# A nanobody against the helical face of Csm2

A tyrosine stands out from one helix of Csm2, a CRISPR system Cms protein from Thermotoga. Around it lie hydrophobic side chains, with lysines and arginines toward the edges, and this is the surface the nanobody addresses.

Target sequence: MEKENISLKKDVKELVREAERLSQELKKLKLNTTQLRKFHGYLTKIWSKYIYRKNEYSDHPEVFRKEILDDIHFMKIFLAYQVGRGQSGVEKLKETLEPLIDEIENGKDFEKFKKFYDAIVAYHKFYLSKENSEEDK

Starting nanobody: EVQLVESGGGVVQPGGSLRLSCAASGSISDRFLMAWYRQAPGKQRELVALITERGNIKSADSVKGRFTISRVNAKDTVYLQMNSLRPEDTALYYCYMLEDLPDDFRPYWGQGTLVTVSS

Structure prediction before any mutation:
Amino acid sequence: MEKENISLKKDVKELVREAERLSQELKKLKLNTTQLRKFHGYLTKIWSKYIYRKNEYSDHPEVFRKEILDDIHFMKIFLAYQVGRGQSGVEKLKETLEPLIDEIENGKDFEKFKKFYDAIVAYHKFYLSKENSEEDK
Amino acid sequence: EVQLVESGGGVVQPGGSLRLSCAASGSISDRFLMAWYRQAPGKQRELVALITERGNIKSADSVKGRFTISRVNAKDTVYLQMNSLRPEDTALYYCYMLEDLPDDFRPYWGQGTLVTVSS
């Protein structure tokens, strides 16, 4: 029962647990908070487009692929660029996210991916606040 | 704002060569990459090759050893040298640029240039 690979096939509870674990590891790897938030900003723009026309995308999978899925896949080049720049922790983020992006086939998969990433951001913010509180003294 | 203009597409026989170029205009940050993507009919758009402002290069396995991306020392133009062309290389080739800004990622796409490999 060693490690399990992260997959969008897992339920949301397990994905959130994996997000917390990843956030702790990214903090140890000194991931720049700005990088995490820039990726989140990009994803949030796609999410807003998806939610606004959710019923159309559900009814027309080909439109979903063209207008939403392609944009999600372009996140990979952003990750690759930052790894090439030597940004701390981005290699681990890339290794985790790219297989999940490859699993996305429909809106339900995208919803799980978005929840996973939102959880990473939330836990990353939580652990940073905890450190700052310990240093206030 | 950045504009991308591709050129160099055309019809070529199998085994032939083409050189694509992409000129970027406008105010460009110091942190960016430029890339070529391609899309064949009925297929997903795929990365062909990229080059960063620092000169780091990556290419898709399917074109490795046949296609070479390069940049002139001026920051504004990227080339794709395509050798040993095959019918499966037939596609619309898009220039792409990603700007890495302090608080945003800005992607830019060209309109594409058609490459047809047929006899």
């Amino acid at each position: 029962m060693e490690k399990e690979n992260i997959s969008l096939k897992k339920d949301v509870k397990e994905l959130v647990r994996e997000a917390e674990r990843l956030s702790q590891e990214l903090k140890k790897l000194k991931l720049n908070t700005t990088q995490l938030r820039k990726f989140h900003g990009y994803l949030t723009k796609i999410w807003s487009k998806y939610i606004y026309r959710k019923n159309e995308y559900s009814d027309h999978p080909e439109v979903f692929r063209k207008e939403i899925l392609d944009d999600i896949h372009f996140m990979k080049i952003f990750l690759a660029y930052q790894v090439g720049r030597g940004q701390s922790g981005v290699e681990k983020l890339k290794e985790t996210l790219e297989p999940l992006i490859d699993e996305i086939e429909n809106g339900k998969d995208f919803e799980k991916f978005k929840k996973f990433y939102d959880a990473i951001v939330a836990y990353h913010k939580f652990y940073l606040s905890k450190e700052n509180s310990e240093e206030d003294k | 704002e950045v504009q991308l203009v591709e050129s160099g597409g055309g019809v070529v026989q199998p085994g032939g060569s083409l050189r694509l170029s992409c000129a970027a205009s406008g105010s460009i940050s110091d942190r960016f990459l430029m890339a070529w993507y391609r899309q064949a009919p009925g297929k997903q758009r795929e990365l062909v090759a990229l080059i960063t402002e620092r000169g780091n290069i990556k290419s898709a396995d399917s074109v490795k050893g046949r296609f070479t991306i390069s940049r002139v020392n001026a920051k504004d133009t990227v080339y794709l040298q395509m050798n040993s062309l095959r019918p499966e290389d037939t596609a619309l080739y898009y220039c792409y640029m990603l700007e890495d800004l302090p608080d945003d990622f800005r992607p830019y796409w060209g309109q594409g240039t058609l490459v047809t490999v047929s006899s």

Every structure and outcome here comes from computation, and none has been measured in a laboratory. Residues are numbered sequentially along each chain, without an antibody numbering scheme. Each candidate is made from, and compared with, the working design, meaning the best one so far.

## Around CDR2

What happens when the binder's Glu53, in CDR2, is mutated to Asp?

Predicted affinity falls. Glu53 hydrogen-bonds to the target's Tyr81, the tyrosine at the heart of the site, lies against it, and forms a salt bridge with the target's Arg85. Asp keeps both polar interactions but loses the packing, so the extra methylene of Glu seems to matter.

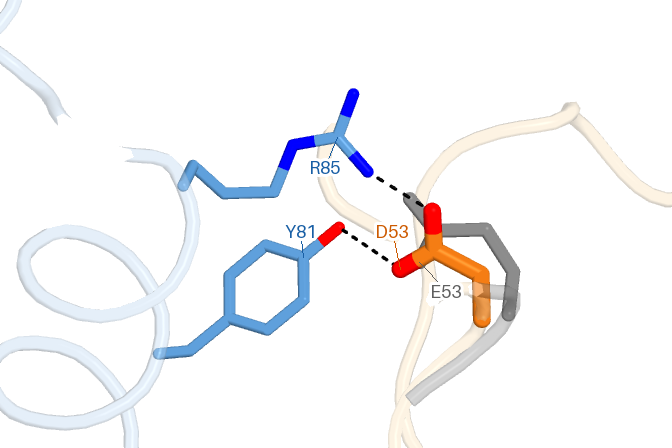
Glu53 to Asp beside the target's Tyr81 and Arg85, with the old side chain gray, the new one orange and target residues blue. Dashes in these pictures mark polar contacts in a single prediction; the text follows the consensus of the predictions, so the two can differ.

How does the design respond to Leu50 to Ala, also in CDR2?

This mutation lowers predicted affinity. Leu50 rests against the target's Ile77, whereas Ala only grazes it. Trimming the side chain probably leaves that hydrophobic residue less well covered.

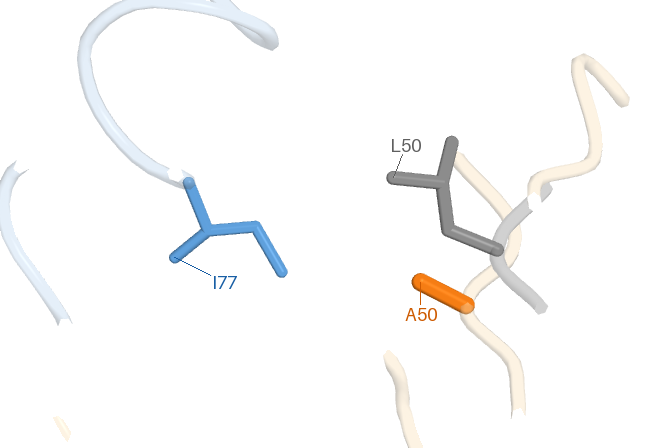
Leu50 to Ala next to the target's Ile77.

What comes of pairing Asn56 to His in CDR2 with Asp103 to Gly in CDR3?

Predicted affinity goes down. Before and after, position 56 only brushes the target's Gly84, and position 103 the target's Lys38. These contacts do not explain the decline, and neither mutation can be singled out.

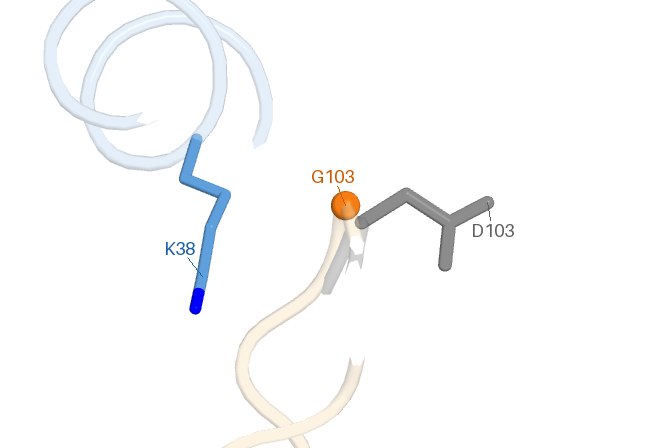
Asp103 to Gly near the target's Lys38.

## The loops facing the target's Arg85 and Lys38

What does Arg31 to Ile do in CDR1?

It brings a large fall in predicted affinity. Arg31 lies against the target's Arg85, even though both are positive. With Ile, the nanobody cannot be placed reliably on the target, so there are no trustworthy new contacts to compare. Removing an apparent charge conflict is evidently not enough, and a short, branched side chain may be a poor substitute for a long one.

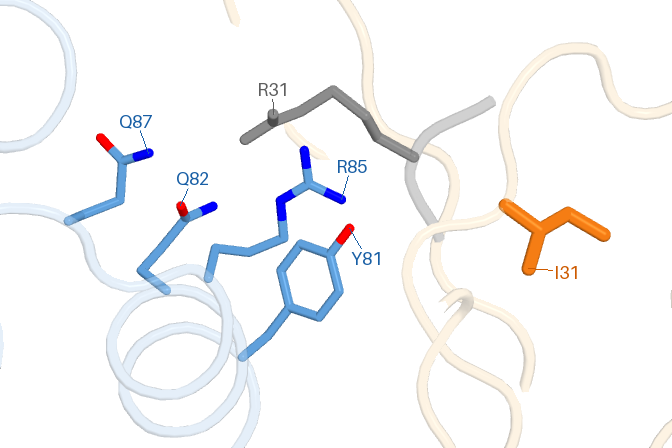
Arg31 to Ile, laid onto the earlier design's pose, with the target's Tyr81, Gln82, Arg85 and Gln87.

How does Phe105 to Arg, in CDR3, affect the interface?

Predicted affinity drops sharply. The Phe ring nestles among the target's Lys38, Phe39, Phe78 and Gln82. Arg keeps only Lys38 and Phe78 as packing partners, and puts its positive charge near that lysine. The binder's Arg31 also comes close to Lys38, and its Asp100 loses a hydrogen bond to Gln82. A cation appears ill suited to this hydrophobic spot with a positive rim.

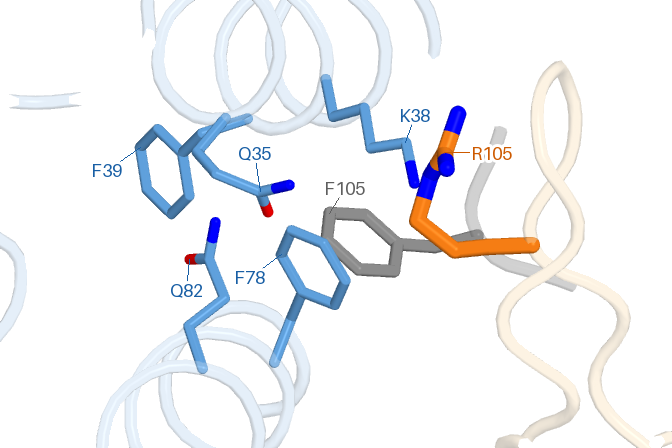
Phe105 to Arg among the target's Gln35, Lys38, Phe39, Phe78 and Gln82.

What follows from Arg54 to Tyr in CDR2 together with Leu98 to Phe in CDR3?

Predicted affinity rises, and this candidate becomes the working design. Arg54 sits against the like-charged Arg85 of the target. Tyr removes that repulsion, lies along the target's Tyr81, Gly84 and Arg85, and hydrogen-bonds to the backbone of Tyr81. At position 98, Leu meets only the target's Phe78, while Phe also reaches its Ile77 and Tyr81. The binder's Tyr96 picks up the target's Phe74 as well. Both new rings plausibly help, but their shares cannot be separated.

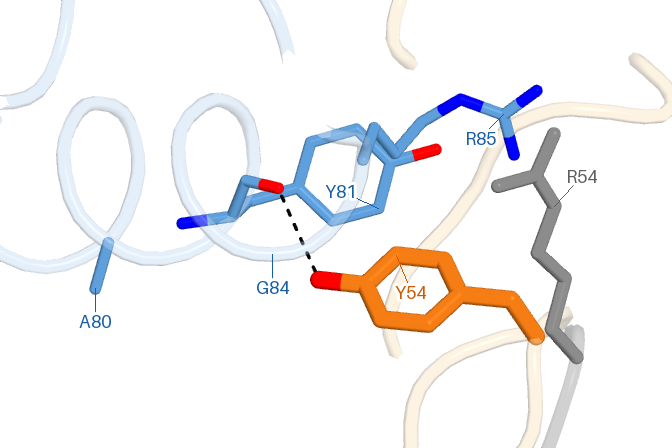
Arg54 to Tyr beside the target's Ala80, Tyr81, Gly84 and Arg85.

What if those positions change again, with Tyr54 to Asp and Phe98 to Leu?

The result is a steep fall in predicted affinity. Asp54 makes no lasting contact with the target, and Leu98 retreats to the target's Phe78 alone. The binder's Glu53 stops packing against Tyr81, and its Tyr96 leaves Phe74. An acid near the target's Arg85 might look attractive, but no salt bridge forms to offset the loss of the rings.

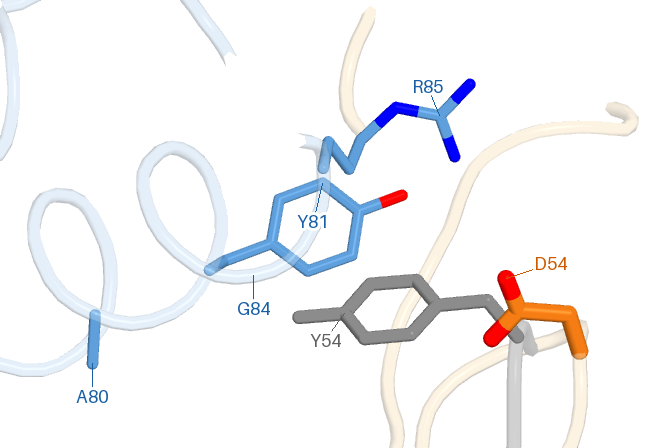
Tyr54 to Asp with the target's Ala80, Tyr81, Gly84 and Arg85.

What is the effect of Asp100 to Pro in CDR3?

Predicted affinity falls a long way. Asp100 forms a salt bridge with the target's Lys38, hydrogen-bonds to its Gln82 and leans on its Tyr81. The Pro candidate has no dependable modelled position on the target. Pro can supply neither of those side-chain polar interactions, and it may also distort the loop.

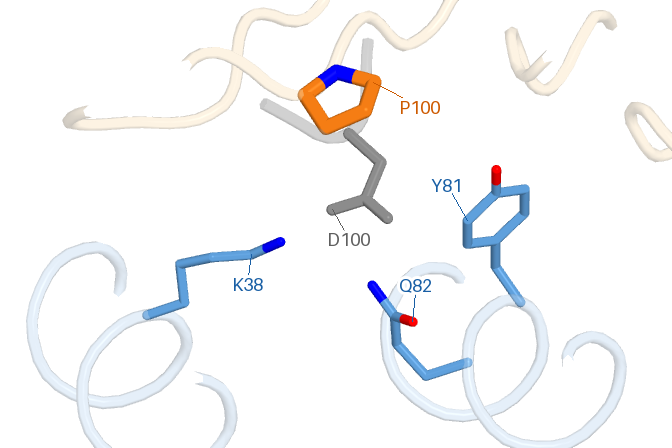
Asp100 to Pro, laid onto the earlier design's pose, with the target's Lys38, Tyr81 and Gln82.

How does a candidate with Arg31 to Tyr in CDR1 and Asp104 to Glu in CDR3 fare?

Its predicted affinity is lower. In the working design, Arg31 hydrogen-bonds to the target's Gln82, and Tyr loses that bond while staying against Arg85. Glu104 preserves the salt bridge that Asp makes with the target's Lys45. Elsewhere, Arg85 trades the binder's Glu53 for Asp100 as its salt-bridge partner and loses its packing with Tyr54, while the binder's Phe98 leaves Ile77. The disturbance lies mostly near position 31, though either mutation could contribute.

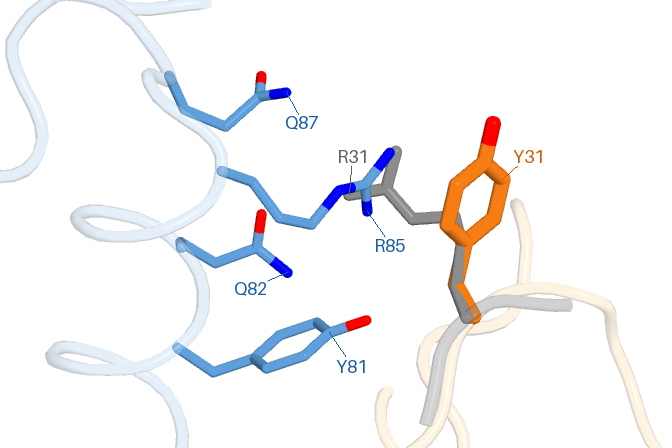
Arg31 to Tyr near the target's Tyr81, Gln82, Arg85 and Gln87.

## The aromatic patch and the loops above it

What does Pro107 to Met do late in CDR3?

Predicted affinity climbs, and Met107 joins the working design. Pro has no stable contact with the target, whereas Met reaches the target's Tyr42, Phe74 and Phe78. The binder's Phe98 gives up Ile77 and its Phe105 gives up Gln82, but fitting a long, flexible side chain among aromatic rings seems to outweigh those losses.

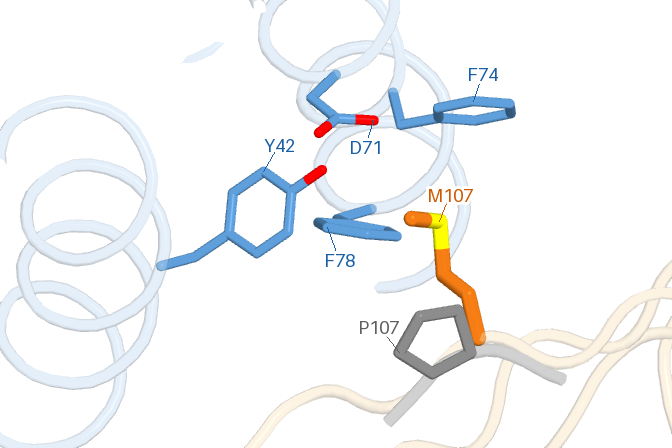
Pro107 to Met among the target's Tyr42, Asp71, Phe74 and Phe78.

What happens with Phe32 to Trp in CDR1?

There is a large drop in predicted affinity. Both residues hydrogen-bond to the target's Tyr81 through their backbone, so the local contact offers no explanation. The differences appear in CDR3, where Phe105 shifts from the target's Phe39 to Tyr42 and Met107 loses the target's Phe78. The bulkier ring may disturb how the loops fit together.

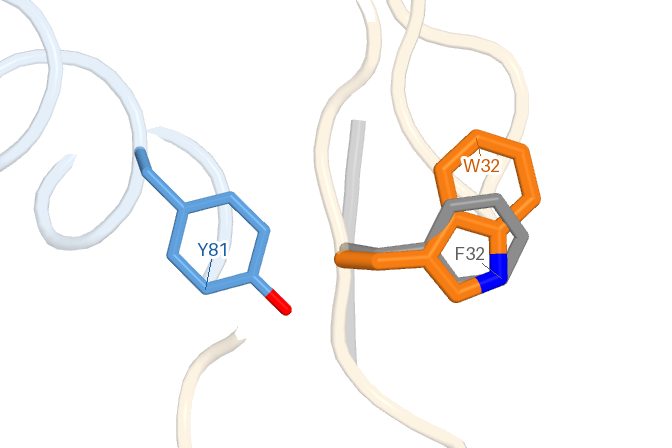
Phe32 to Trp beside the target's Tyr81.

How does Met107 to Leu compare?

Predicted affinity declines. Leu keeps the target's Tyr42 but no longer meets its Phe74 or Phe78. The binder's Tyr96 moves from Phe74 to Ile77, its Phe105 moves from Phe39 to Tyr42, and its Arg31 loses the hydrogen bond to Gln82. Leu is hydrophobic too, so its shorter, branched shape is the likelier problem.

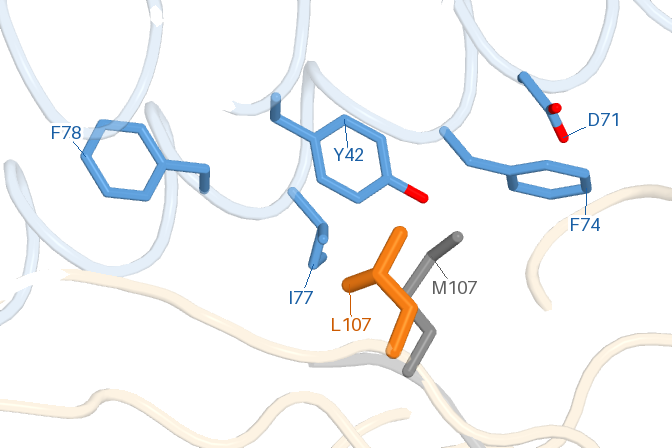
Met107 to Leu with the target's Tyr42, Asp71, Phe74, Ile77 and Phe78.

What comes of Leu101 to Gly in CDR3?

The mutation raises predicted affinity and is carried into the working design. Leu and Gly make the same backbone hydrogen bond to the target's Lys38, so the contacts do not account for the gain. Gly might let the loop bend more comfortably, but that is conjecture.

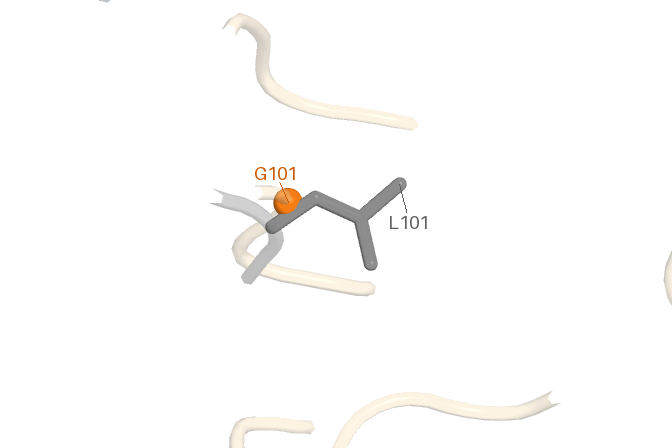
Leu101 to Gly, with no target residue close enough to be drawn.

## Along the target's Tyr81 and Phe78

What results from combining Arg31 to Asn in CDR1 with Phe98 to Leu in CDR3?

Predicted affinity falls heavily. Asn stays against the target's Arg85 but lacks Arg's hydrogen bond to Gln82. Leu98 keeps the target's Phe78 and Tyr81 and even adds Ile77. Meanwhile the binder's Leu33 leaves Ile77, its Tyr96 leaves Phe74, and its Asp100 gains a salt bridge with Arg85. The loss cannot be assigned to one mutation, although it fits the poorer showing of the other candidates without Arg31.

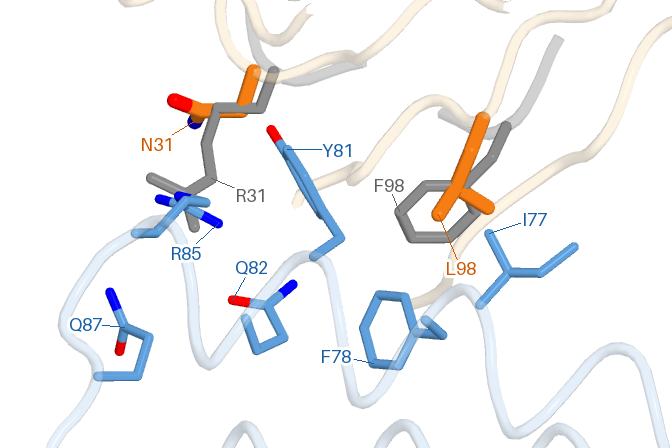
Phe98 to Leu and Arg31 to Asn with the target's Ile77, Phe78, Tyr81, Gln82, Arg85 and Gln87.

What does Phe105 to His do in CDR3?

It cuts predicted affinity sharply. Phe sits against the target's Lys38, Phe39 and Phe78, while His abandons them for Tyr42. The binder's Met107 loses Phe74 and Phe78, and its Tyr96 also loses Phe74. Taken with the Arg candidate, this suggests that the position needs a nonpolar ring, which may also hold its neighbors in place.

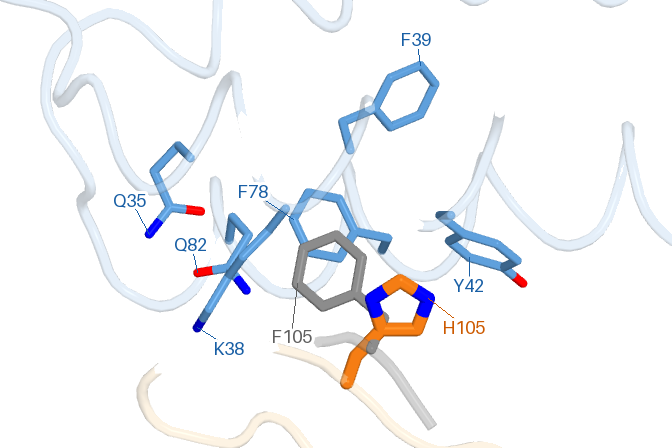
Phe105 to His among the target's Gln35, Lys38, Phe39, Tyr42, Phe78 and Gln82.

How does the design take Asp100 to Lys in CDR3?

Predicted affinity plunges. Asp ties together the target's Lys38, Tyr81 and Gln82, and with Lys the modelled complex is too uncertain to interpret. The mutation would put a positive charge where the partner of Lys38 belongs. Since Pro also fares badly here, losing the carboxylate is a likely common cause.

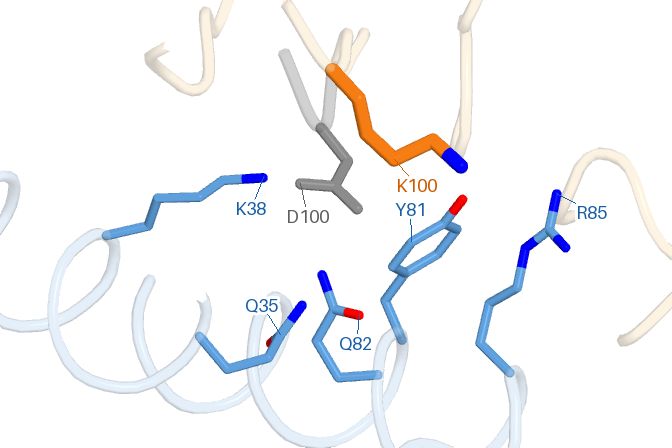
Asp100 to Lys, laid onto the earlier design's pose, with the target's Gln35, Lys38, Tyr81, Gln82 and Arg85.

What is the outcome of Met107 to Gln in CDR3?

Predicted affinity holds about level, and the working design keeps Met. Gln loses the target's Phe74, stays against its Phe78, and hydrogen-bonds to Tyr42 where Met packs. Met and Gln both reach Phe78, which Pro and Leu do not, so a long, unbranched side chain may matter more here than hydrophobicity.

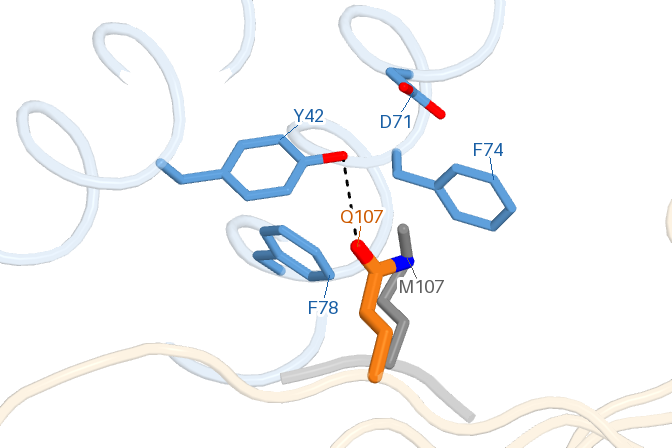
Met107 to Gln with the target's Tyr42, Asp71, Phe74 and Phe78.

## The whole interface

Which design comes out best?

It carries Arg54 to Tyr, Leu98 to Phe, Leu101 to Gly and Pro107 to Met. Its predicted affinity is far above that of the starting nanobody, and its interface is modelled with confidence.

Final nanobody: EVQLVESGGGVVQPGGSLRLSCAASGSISDRFLMAWYRQAPGKQRELVALITEYGNIKSADSVKGRFTISRVNAKDTVYLQMNSLRPEDTALYYCYMFEDGPDDFRMYWGQGTLVTVSS

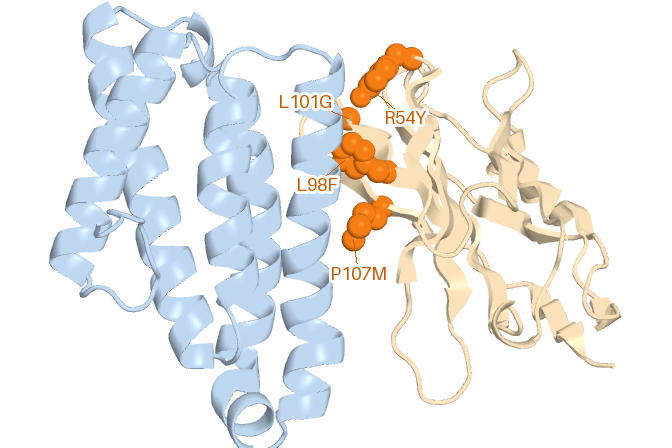
The final complex, with the target pale blue, the binder pale orange and the side chains that differ from the start as orange spheres.

What does this target want from a binder?

The predictions favor close cover of the target's Tyr81, here by the binder's Leu33, Thr52, Glu53, Tyr54, Phe98 and Asp100. Rings at 54 and 98 are favored as a pair, and Glu suits 53 better than Asp.

For the target's aromatic patch of Phe39, Tyr42, Phe74 and Phe78, they favor Phe at binder position 105 and a long, unbranched Met or Gln at 107. The binder's Tyr37, Tyr96 and Trp109 also cover Phe74, though they go untested.

At the positive rim, the binder's Asp100, Glu53 and Asp104 pair with the target's Lys38, Arg85 and Lys45 respectively, and replacing Asp100 is especially costly. Charge alone is a poor guide, however: the predictions favor keeping the binder's Arg31, which reaches the target's Gln82 while lying beside Arg85. Binder position 101 contributes through its backbone and does better as Gly than as Leu.

The predictions argue against Pro or Lys at binder position 100, Arg or His at 105, Ile at 31, Trp at 32, Ala at 50 and Leu at 107.